# Minibinder contacts on an actinomycete AAA family ATPase

## The starting interface

The target is an AAA family ATPase from Actinomycetes, possibly a single domain of it, and the starting design is a 69-residue, three-helix minibinder. All structures and binding effects described here are computed predictions, and none has been measured.

Target: MARCVLMCGLAGAGKSTVARALEADGWLRLSIDVDAWEQGYRQHPLPGDVRDRVVDAHRDRLVVALSREADAVVDYSFWSRAMRDEFRRLAASAGARVTVAFLDVPLATLRDRLDVRATGAPAPDAIDVPAALLDTYAAGFERPASDETDVITAPDAGDMLAALRR

Starting design: MSRNRELRREMDEEARKNGYKDLHDFMTDYIARLARGASGDSEEDRRANRLFELLASRYKDYFFELLFV

Predicted complex (target, then binder):
């Protein structure tokens, strides 16, 4: 049975650190930032339908990979319950076991990480997000609820990887 | 899909009603205002805040997905 991990957390939480480690283990990694970078985009927000096209292609690639018993990590924020549920249904339809990997990091820590990131060169999976937008995003973030029984919560990428690799 | 295209067209129109070229133009401007610490005192700041609140309320999760991954 293939495994499907849905990353979950705000910008700076360490989602891409976990996803890159799983990719190095042979997992398919699906990342909007990586694909946007490959298409020449360097800043959010993405123009026009670019995000939607990337996500549509990711839905197709995910189903193919999981149906062939390949493990996959979807390296999105998954801050909305609706999107978590959509991808749960999609992965289950392909016969995969779903885990939501929630990186629960305090806002102050996230701000510090984003401030440090802003002083560095842009990178494919670290497109710059202003710290000011973090507050707006955190206000709308739908934390995994108690009835979401497939959630692993960890305070950092290291603890999360240890949990996912058991 | 066609629903998301319809929603983007609606948001583009709301942006144009408020003096922006399209939704992307508005979102880019709004992020720039946040990054420079705009207080909301100017007419332009108040207009941007009102449009943000409208889009966030009416389009909810989808609007936020376009702002951030």
């Amino acid at each position: 049975m293939a495994r499907c991990v849905l990353m979950c957390g705000l910008a700076g939480a360490g989602k891409s650190t976990v996803a890159r480690a799983l990719e190095a283990d042979g997992w398919l990694r699906l990342s909007i930032d990586v694909d946007a970078w490959e298409q020449g985009y360097r800043q959010h927000p993405l123009p026009g339908d670019v995000r939607d096209r990337v996500v549509d292609a990711h839905r197709d690639r995910l189903v193919v990979a999981l149906s062939r018993e390949a493990d996959a990590v979807v390296d999105y924020s998954f801050w909305s319950r609706a999107m978590r549920d959509e991808f749960r249904r999609l992965a289950a339809s392909a016969g995969a076991r779903v885990t939501v990997a929630f990186l629960d990091v305090p806002l102050a820590t996230l701000r510090d990480r984003l401030d440090v990131r802003a002083t560095g060169a842009p990178a494919p999976d670290a497109i710059d997000v202003p710290a000011a937008l973090l507050d707006t995003y955190a206000a709308g973030f739908e934390r995994p609820a108690s009835d979401e029984t497939d959630v692993i919560t960890a305070p950092d990428a290291g603890d999360m990887l240890a949990a996912l690799r058991r | 899909m066609s629903r998301n295209r319809e929603l983007r067209r609606e948001m583009d129109e709301e942006a144009r009603k408020n003096g922006y070229k399209d939704l992307h133009d508005f979102m880019t401007d709004y992020i720039a205002r946040l990054a420079r610490g705009a207080s909301g005192d100017s007419e332009e700041d108040r207009r941007a805040n009102r449009l943000f609140e409208l889009l966030a309320s009416r389009y909810k999760d989808y609007f936020f997905e376009l702002l951030f991954v």

On binder helix 1, Arg8 forms a salt bridge with target Asp52. Helix 2 lays His24, Met27 and Ile31 against target Pro45, and Leu34 against target Leu133. On helix 3, Phe64 rests on target Trp79 and Glu65 pairs with target Arg51. In the tail, Phe68 meets target Tyr137, while Val69 touches target Ile32 and His44.

Each variant changes binder residues in the incumbent, the best design so far, and is compared with it.

## Helix 3 and the C-terminal tail

Ala35→Phe, Leu66→Ala, Leu67→Phe and Val69→Ala together are predicted to weaken binding greatly. No reliable pose emerges. Alanine offers less surface to target Ile32 and His44 than Val69 does, and the phenylalanines may crowd places where the original residues only graze the target.

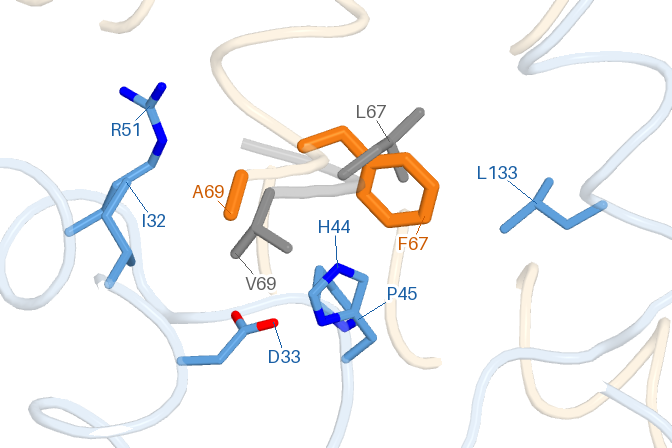
Val69→Ala and Leu67→Phe near target Ile32, His44 and Pro45, with old side chains gray, new ones orange and target residues blue. Throughout, dashed lines are the polar contacts of just the one model drawn; the text follows the consensus of the predictions, so the two can differ.

With Tyr62→Arg, Glu65→Arg, Leu67→Ala and Phe68→Tyr, the design scores far below the incumbent and cannot be placed with confidence. Arg65 would put a positive charge where glutamate pairs with target Arg51, a plausible source of repulsion. The hydrogen bond from Tyr62 to target Asp52 is also at risk.

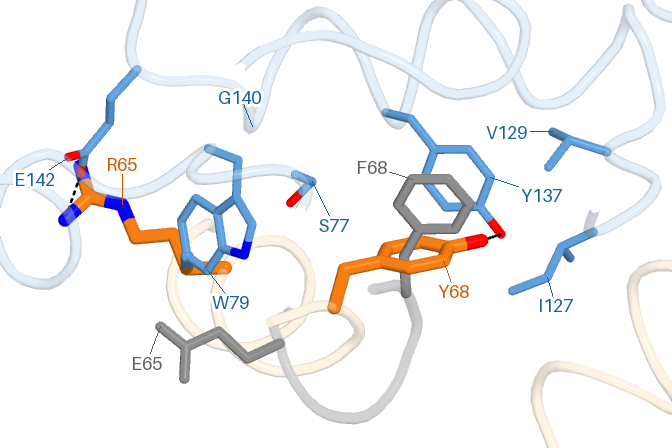
Phe68→Tyr and Glu65→Arg with target Trp79, Val129 and Tyr137.

A variant carrying Met27→Ala, Asp61→Ser, Glu65→Asp and Leu67→Ala is expected to be a much weaker binder. Its position on the target is uncertain. Asp65 keeps the negative charge, but the alanines remove hydrophobic surface near target Pro45, and Ser61 has less to offer target Trp79.

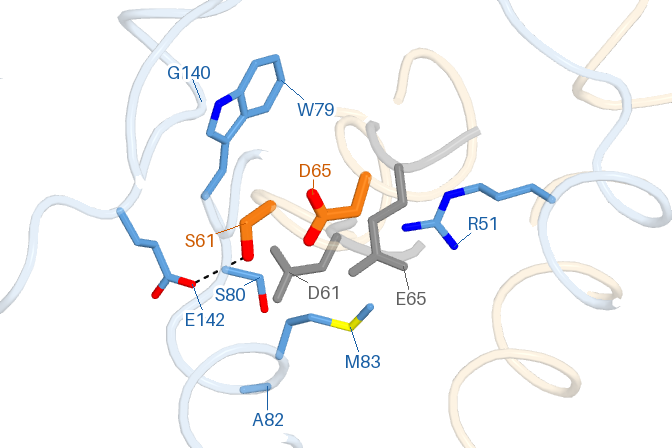
Glu65→Asp and Asp61→Ser with target Arg51, Trp79 and Ser80.

Arg8→Met, Ile31→Leu, Phe52→Trp and Leu67→Glu give a design predicted to bind far more weakly, with no dependable pose. Methionine cannot reproduce the salt bridge to target Asp52. Glu67 would also bring a charge beside target Pro45 and Leu133, where shedding water is probably costly.

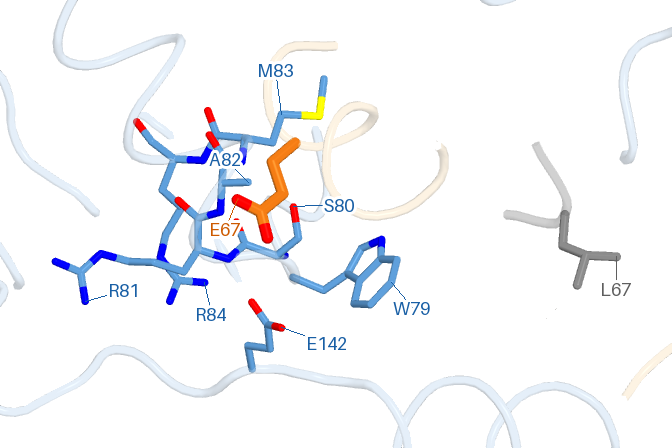
Leu67→Glu, with the variant laid onto the earlier design's pose, and target Trp79, Met83 and Glu142.

The combination of Tyr62→Asn, Phe68→Met and Val69→His scores below the incumbent. The shorter Asn62 loses the hydrogen bond and packing with target Asp52. Met68 keeps target Tyr137 but trades Ala11 and Val129 for Trp79 and Gly140. His69 hydrogen-bonds to target Asp33, a gain that seems insufficient to offset the losses.

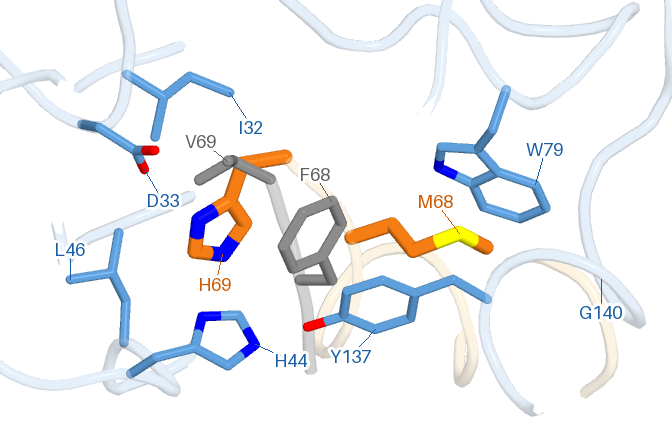
Val69→His and Phe68→Met with target Ile32, Asp33, Trp79 and Tyr137.

Ile31→Leu, Leu66→Tyr, Phe68→Arg and Val69→Leu are predicted to weaken binding sharply, and the model finds no convincing placement. Arginine is probably a poor substitute for a phenyl ring among target Ala11, Val129 and Tyr137, though the added bulk at binder positions 66 and 69 could also matter.

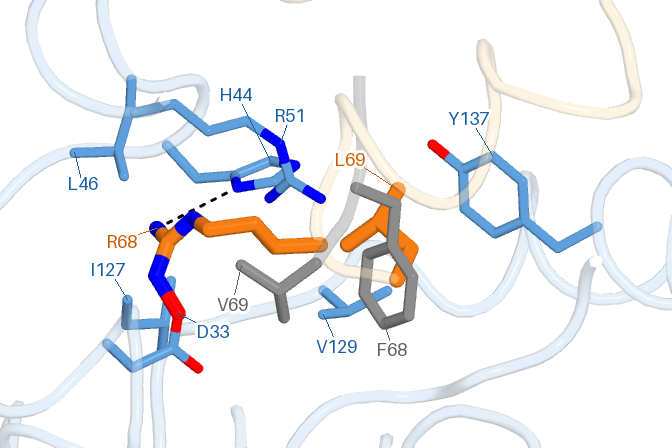
Phe68→Arg and Val69→Leu with target His44, Val129 and Tyr137.

Combining Thr28→Val, Leu34→Lys, Glu65→Asp and Val69→Pro gives a design predicted to bind more tightly. Asp65 keeps the salt bridge to target Arg51 and adds a hydrogen bond to target Trp79. Pro69 still packs on target Ile32 and His44, and the backbones of both Pro69 and Phe68 now hydrogen-bond to target Ser77. Proline's rigidity may help hold the tail there.

On helix 2, Val28 only brushes target Pro45, while Lys34 keeps target Leu133 and loses Ala132. No change can be credited alone, and all four are carried into the new incumbent.

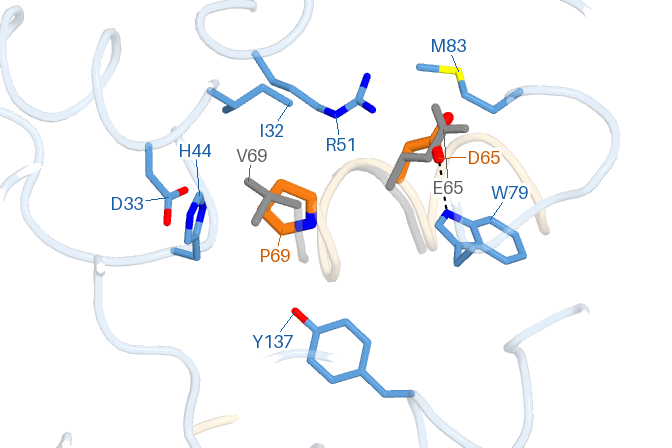
Val69→Pro and Glu65→Asp with target Ile32, His44, Arg51 and Trp79.

## The surfaces around target Arg51 and Pro45

Asn4→Lys, Ile31→Leu and Phe64→Val leave the design scoring far below the incumbent. Asn4 packs on target Asp52, whereas lysine lands near the like charges of target Arg51 and Arg59. Leu31 loses target Pro130, and Val64 keeps target Trp79 but exchanges Gly140 for Tyr137. Phe68 also loses its backbone bond to target Ser77, suggesting a looser tail.

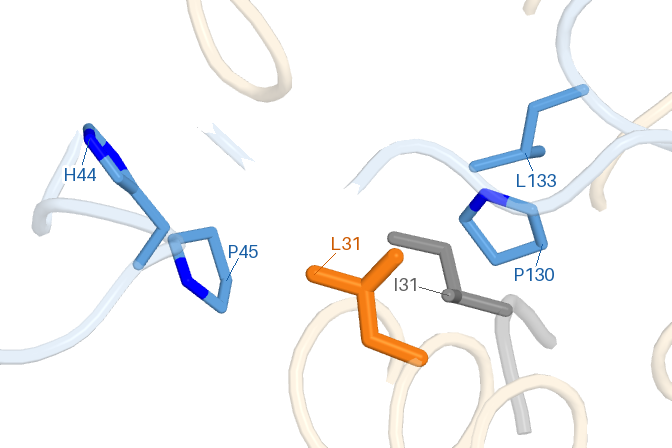
Ile31→Leu with target Pro45, Pro130 and Leu133.

With Asn4→Asp, Asp65→Ile and Phe68→Tyr, the design is expected to be a much weaker binder. The pose shifts. Asp4 forms salt bridges with target Arg51 and Arg59, but Ile65 replaces the polar bonds to target Arg51 and Trp79 with packing alone. Tyr68 lacks the backbone bond to target Ser77. New charge pairs on helix 1 apparently do not make up for these losses.

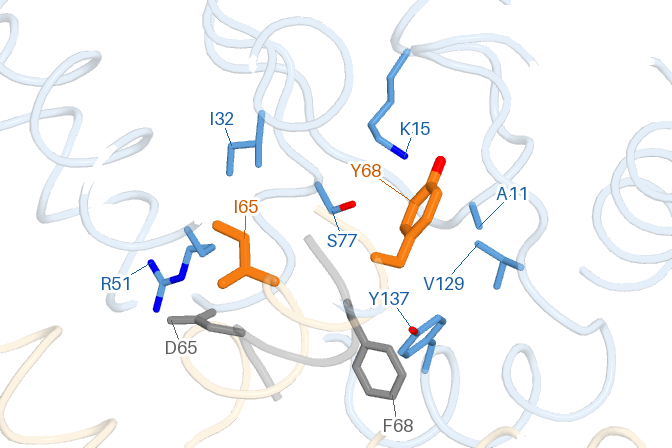
Phe68→Tyr and Asp65→Ile with target Arg51, Ser77 and Tyr137.

Met1→Ala, Arg8→Asp, Asp65→Asn and Pro69→Ala are predicted to weaken binding severely. No trustworthy pose results. Asp8 would face the acidic target Asp49 and Asp52, neutral Asn65 cannot form a salt bridge with target Arg51, and Ala69 removes the tail's rigid ring.

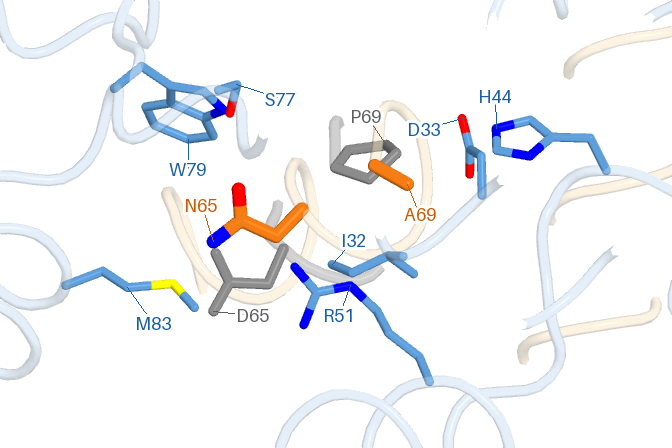
Pro69→Ala and Asp65→Asn with target Ile32, Arg51 and Ser77.

The variant with Met27→Tyr, Ile31→Met and Phe64→Val scores well below the incumbent, by a large margin, and has no settled binding mode. Two changes reshape the surface that meets target Pro45. The third removes an aromatic ring from target Trp79, and any of them could spoil the fit.

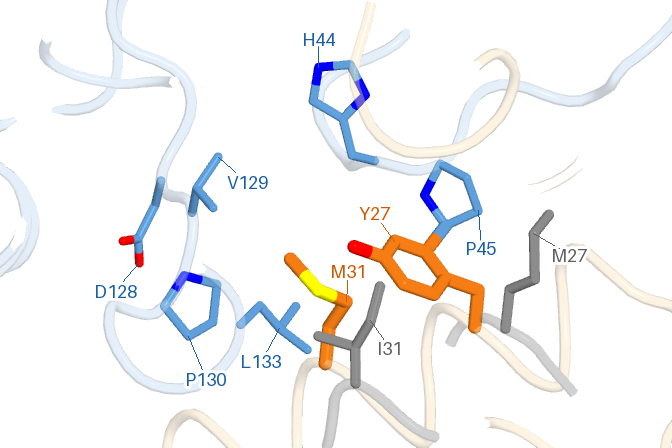
Ile31→Met and Met27→Tyr with target Pro45, Pro130 and Leu133.

Ile31→Val, Asp65→Glu and Leu66→Glu yield a design predicted to bind much more weakly. Val31 keeps target Pro130 and Leu133 but loses Pro45. Glu66 takes over the salt bridge to target Arg51, leaving Glu65 with only its backbone bond to that arginine and no bond to target Trp79. Tyr62 also loses its hydrogen bond to target Asp52. Adjacent acids may compete for one partner and disturb the surrounding network.

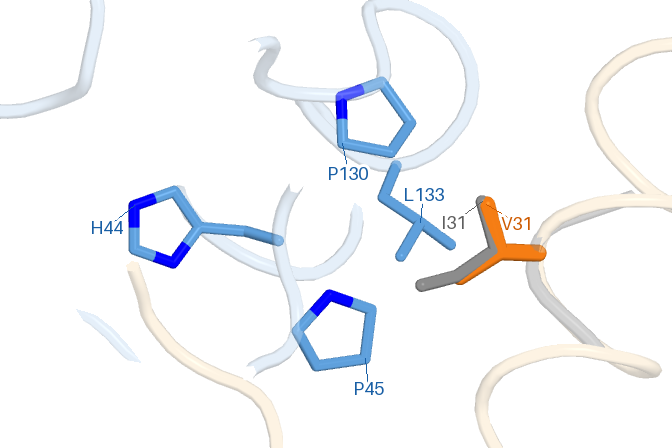
Ile31→Val with target His44, Pro45, Pro130 and Leu133.

Arg8→Glu, His24→Ile and Tyr30→Trp leave predicted binding about the same, so the incumbent stays. Glu8 hydrogen-bonds to the backbone of target Gly48 but sits near the like charge of target Asp49. Binder Arg5 takes up the salt bridge to target Asp52, which may cushion the charge reversal. Ile24 packs on target Pro45 and Pro47 without histidine's hydrogen bond, and Trp30 keeps target Leu133.

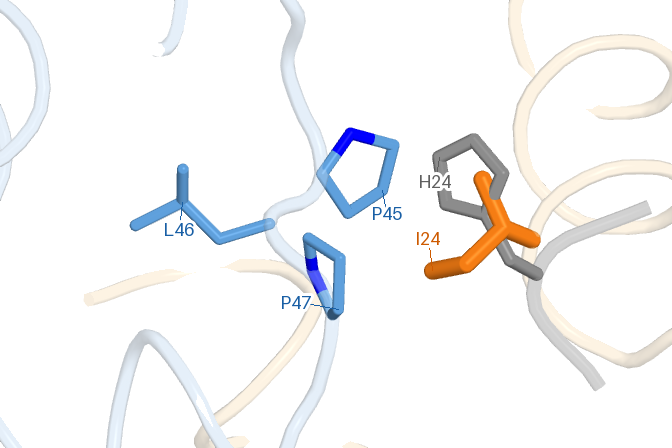
His24→Ile with target Pro45, Leu46 and Pro47.

## Helices 2 and 3 along target Leu133 and Trp79

Arg8→Lys, Asp61→Met, Leu66→Asp and Phe68→Leu are expected to make a far weaker binder. Where it would sit is unresolved. Lysine preserves the charge, and Met61 removes an acid near target Glu142. However, Leu68 gives up the aromatic contact with target Tyr137, and Asp66 again puts a second acid beside Asp65.

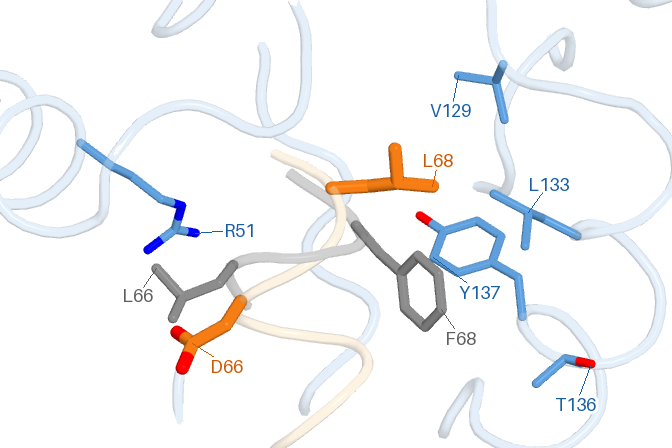
Phe68→Leu and Leu66→Asp with target Arg51, Leu133 and Tyr137.

With Ile31→Val, Glu53→Ala and Phe63→Leu, the design is predicted to bind much more tightly. Val31 packs on target Pro45 and Pro130 and lets go of Leu133. Nearby, His24 shifts its packing from target Pro45 to Leu46, and Val28 reaches target Gln43. Positions 53 and 63 on helix 3 make no steady target contact before or after.

These contacts do not explain so large a gain. Helix 2 may seat better, or the binder's own fold may benefit. Val31 also appears in a much weaker-scoring variant, so it cannot take the credit alone. All three changes pass into the new incumbent.

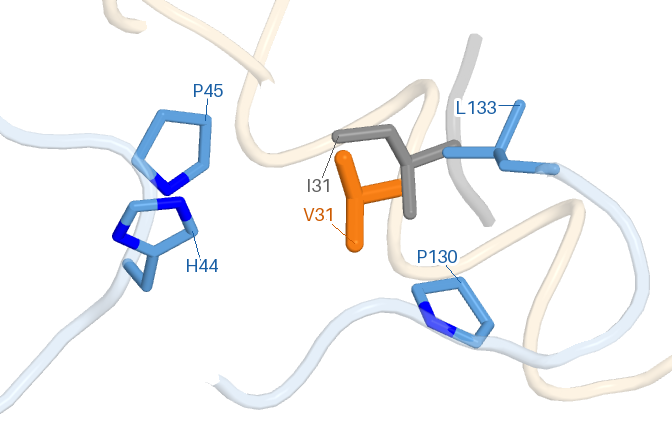
Ile31→Val beside target Pro45, Pro130 and Leu133.

Asn4→Ala, Asp61→Tyr, Leu66→Pro and Leu67→Val score far below this incumbent, with no credible pose. Ala4 cannot keep the side-chain hydrogen bond to target Asp52. Proline may distort the end of helix 3, where Leu66 packs on target Gly48 and Arg51 and the Leu67 backbone bonds to target His44.

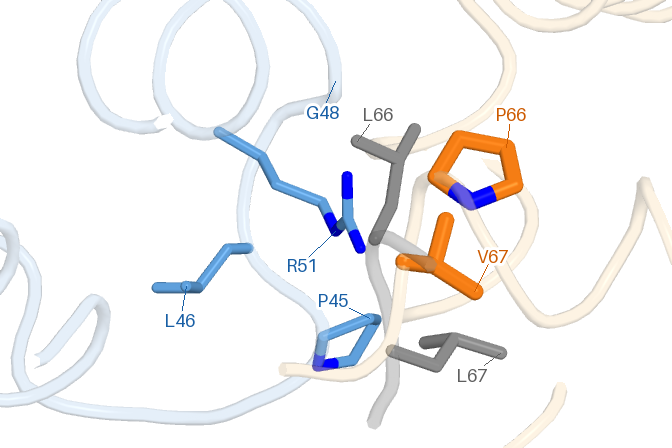
Leu67→Val and Leu66→Pro with target Pro45, Gly48 and Arg51.

Asn18→Ala, Met27→Leu and Asp61→Glu score level with the incumbent and are not kept. Position 18 has no lasting target contact, and Leu27 covers target Pro45 as methionine does. Glu61 preserves both the packing on target Trp79 and the like charge near target Glu142.

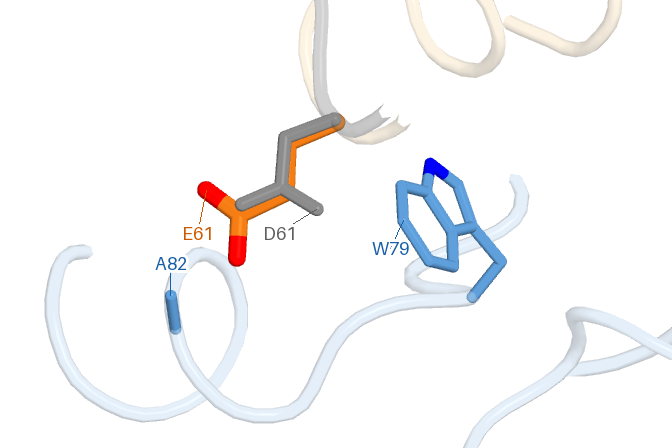
Asp61→Glu with target Trp79 and Ala82.

Arg5→Ala, Met27→Leu and Ser42→Thr make little difference to predicted binding, and the incumbent stands. Positions 5 and 42 have no steady target partner here, and Leu27 again packs on target Pro45. A few contacts drop out, including Tyr30 on target Leu133, without evident cost.

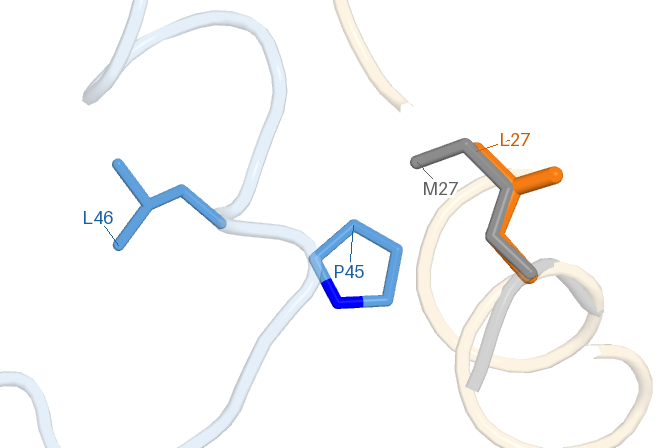
Met27→Leu with target Pro45 and Leu46.

## The assembled interface

The best design carries Thr28→Val, Ile31→Val, Leu34→Lys, Glu53→Ala, Phe63→Leu, Glu65→Asp and Val69→Pro. It is predicted to bind far more tightly than the starting design, with a confidently modelled interface.

Final design: MSRNRELRREMDEEARKNGYKDLHDFMVDYVARKARGASGDSEEDRRANRLFALLASRYKDYLFDLLFP

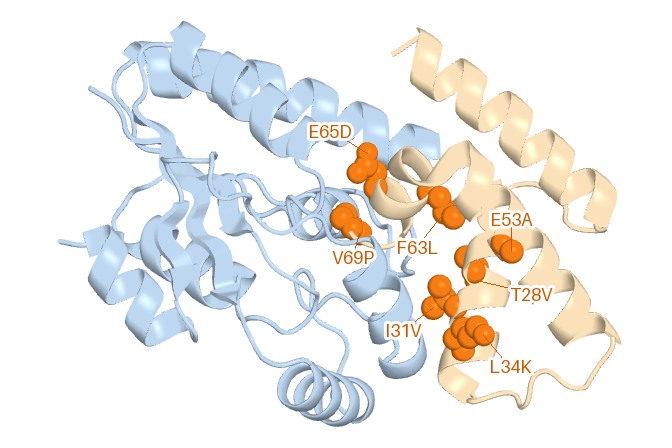
The whole final complex, with the target pale blue, the binder pale orange and side chains that differ from the start as orange spheres.

## What the target wants from a binder

Since every variant combines changes, these preferences are inferences. The predictions favor a short acid at binder position 65, where aspartate engages both target Arg51 and Trp79. They also favor a compact tail, with Pro69 against target Ile32 and His44 and the backbone bonded to target Ser77.

Aromatic rings appear to suit positions 64 and 68, facing target Trp79 and Tyr137, and leucines suit positions 66 and 67. Every variant that replaces one of these scores lower. Lys60 adds a salt bridge to target Glu142 in the best design, though no variant tests it.

Around target Pro45 and Pro130, the predictions favor modest hydrophobic side chains: methionine or leucine at 27, and valine at 31 in the company of Ala53 and Leu63. Target Asp52 is best served by hydrogen bonds from Asn4 and Tyr62 and by a helix 1 arginine, at position 8 or apparently 5.

The predictions discourage positive charges facing target Arg51, an extra acid or a proline at 66, leucine or methionine at 31, and changes that cost the tail its backbone bonds.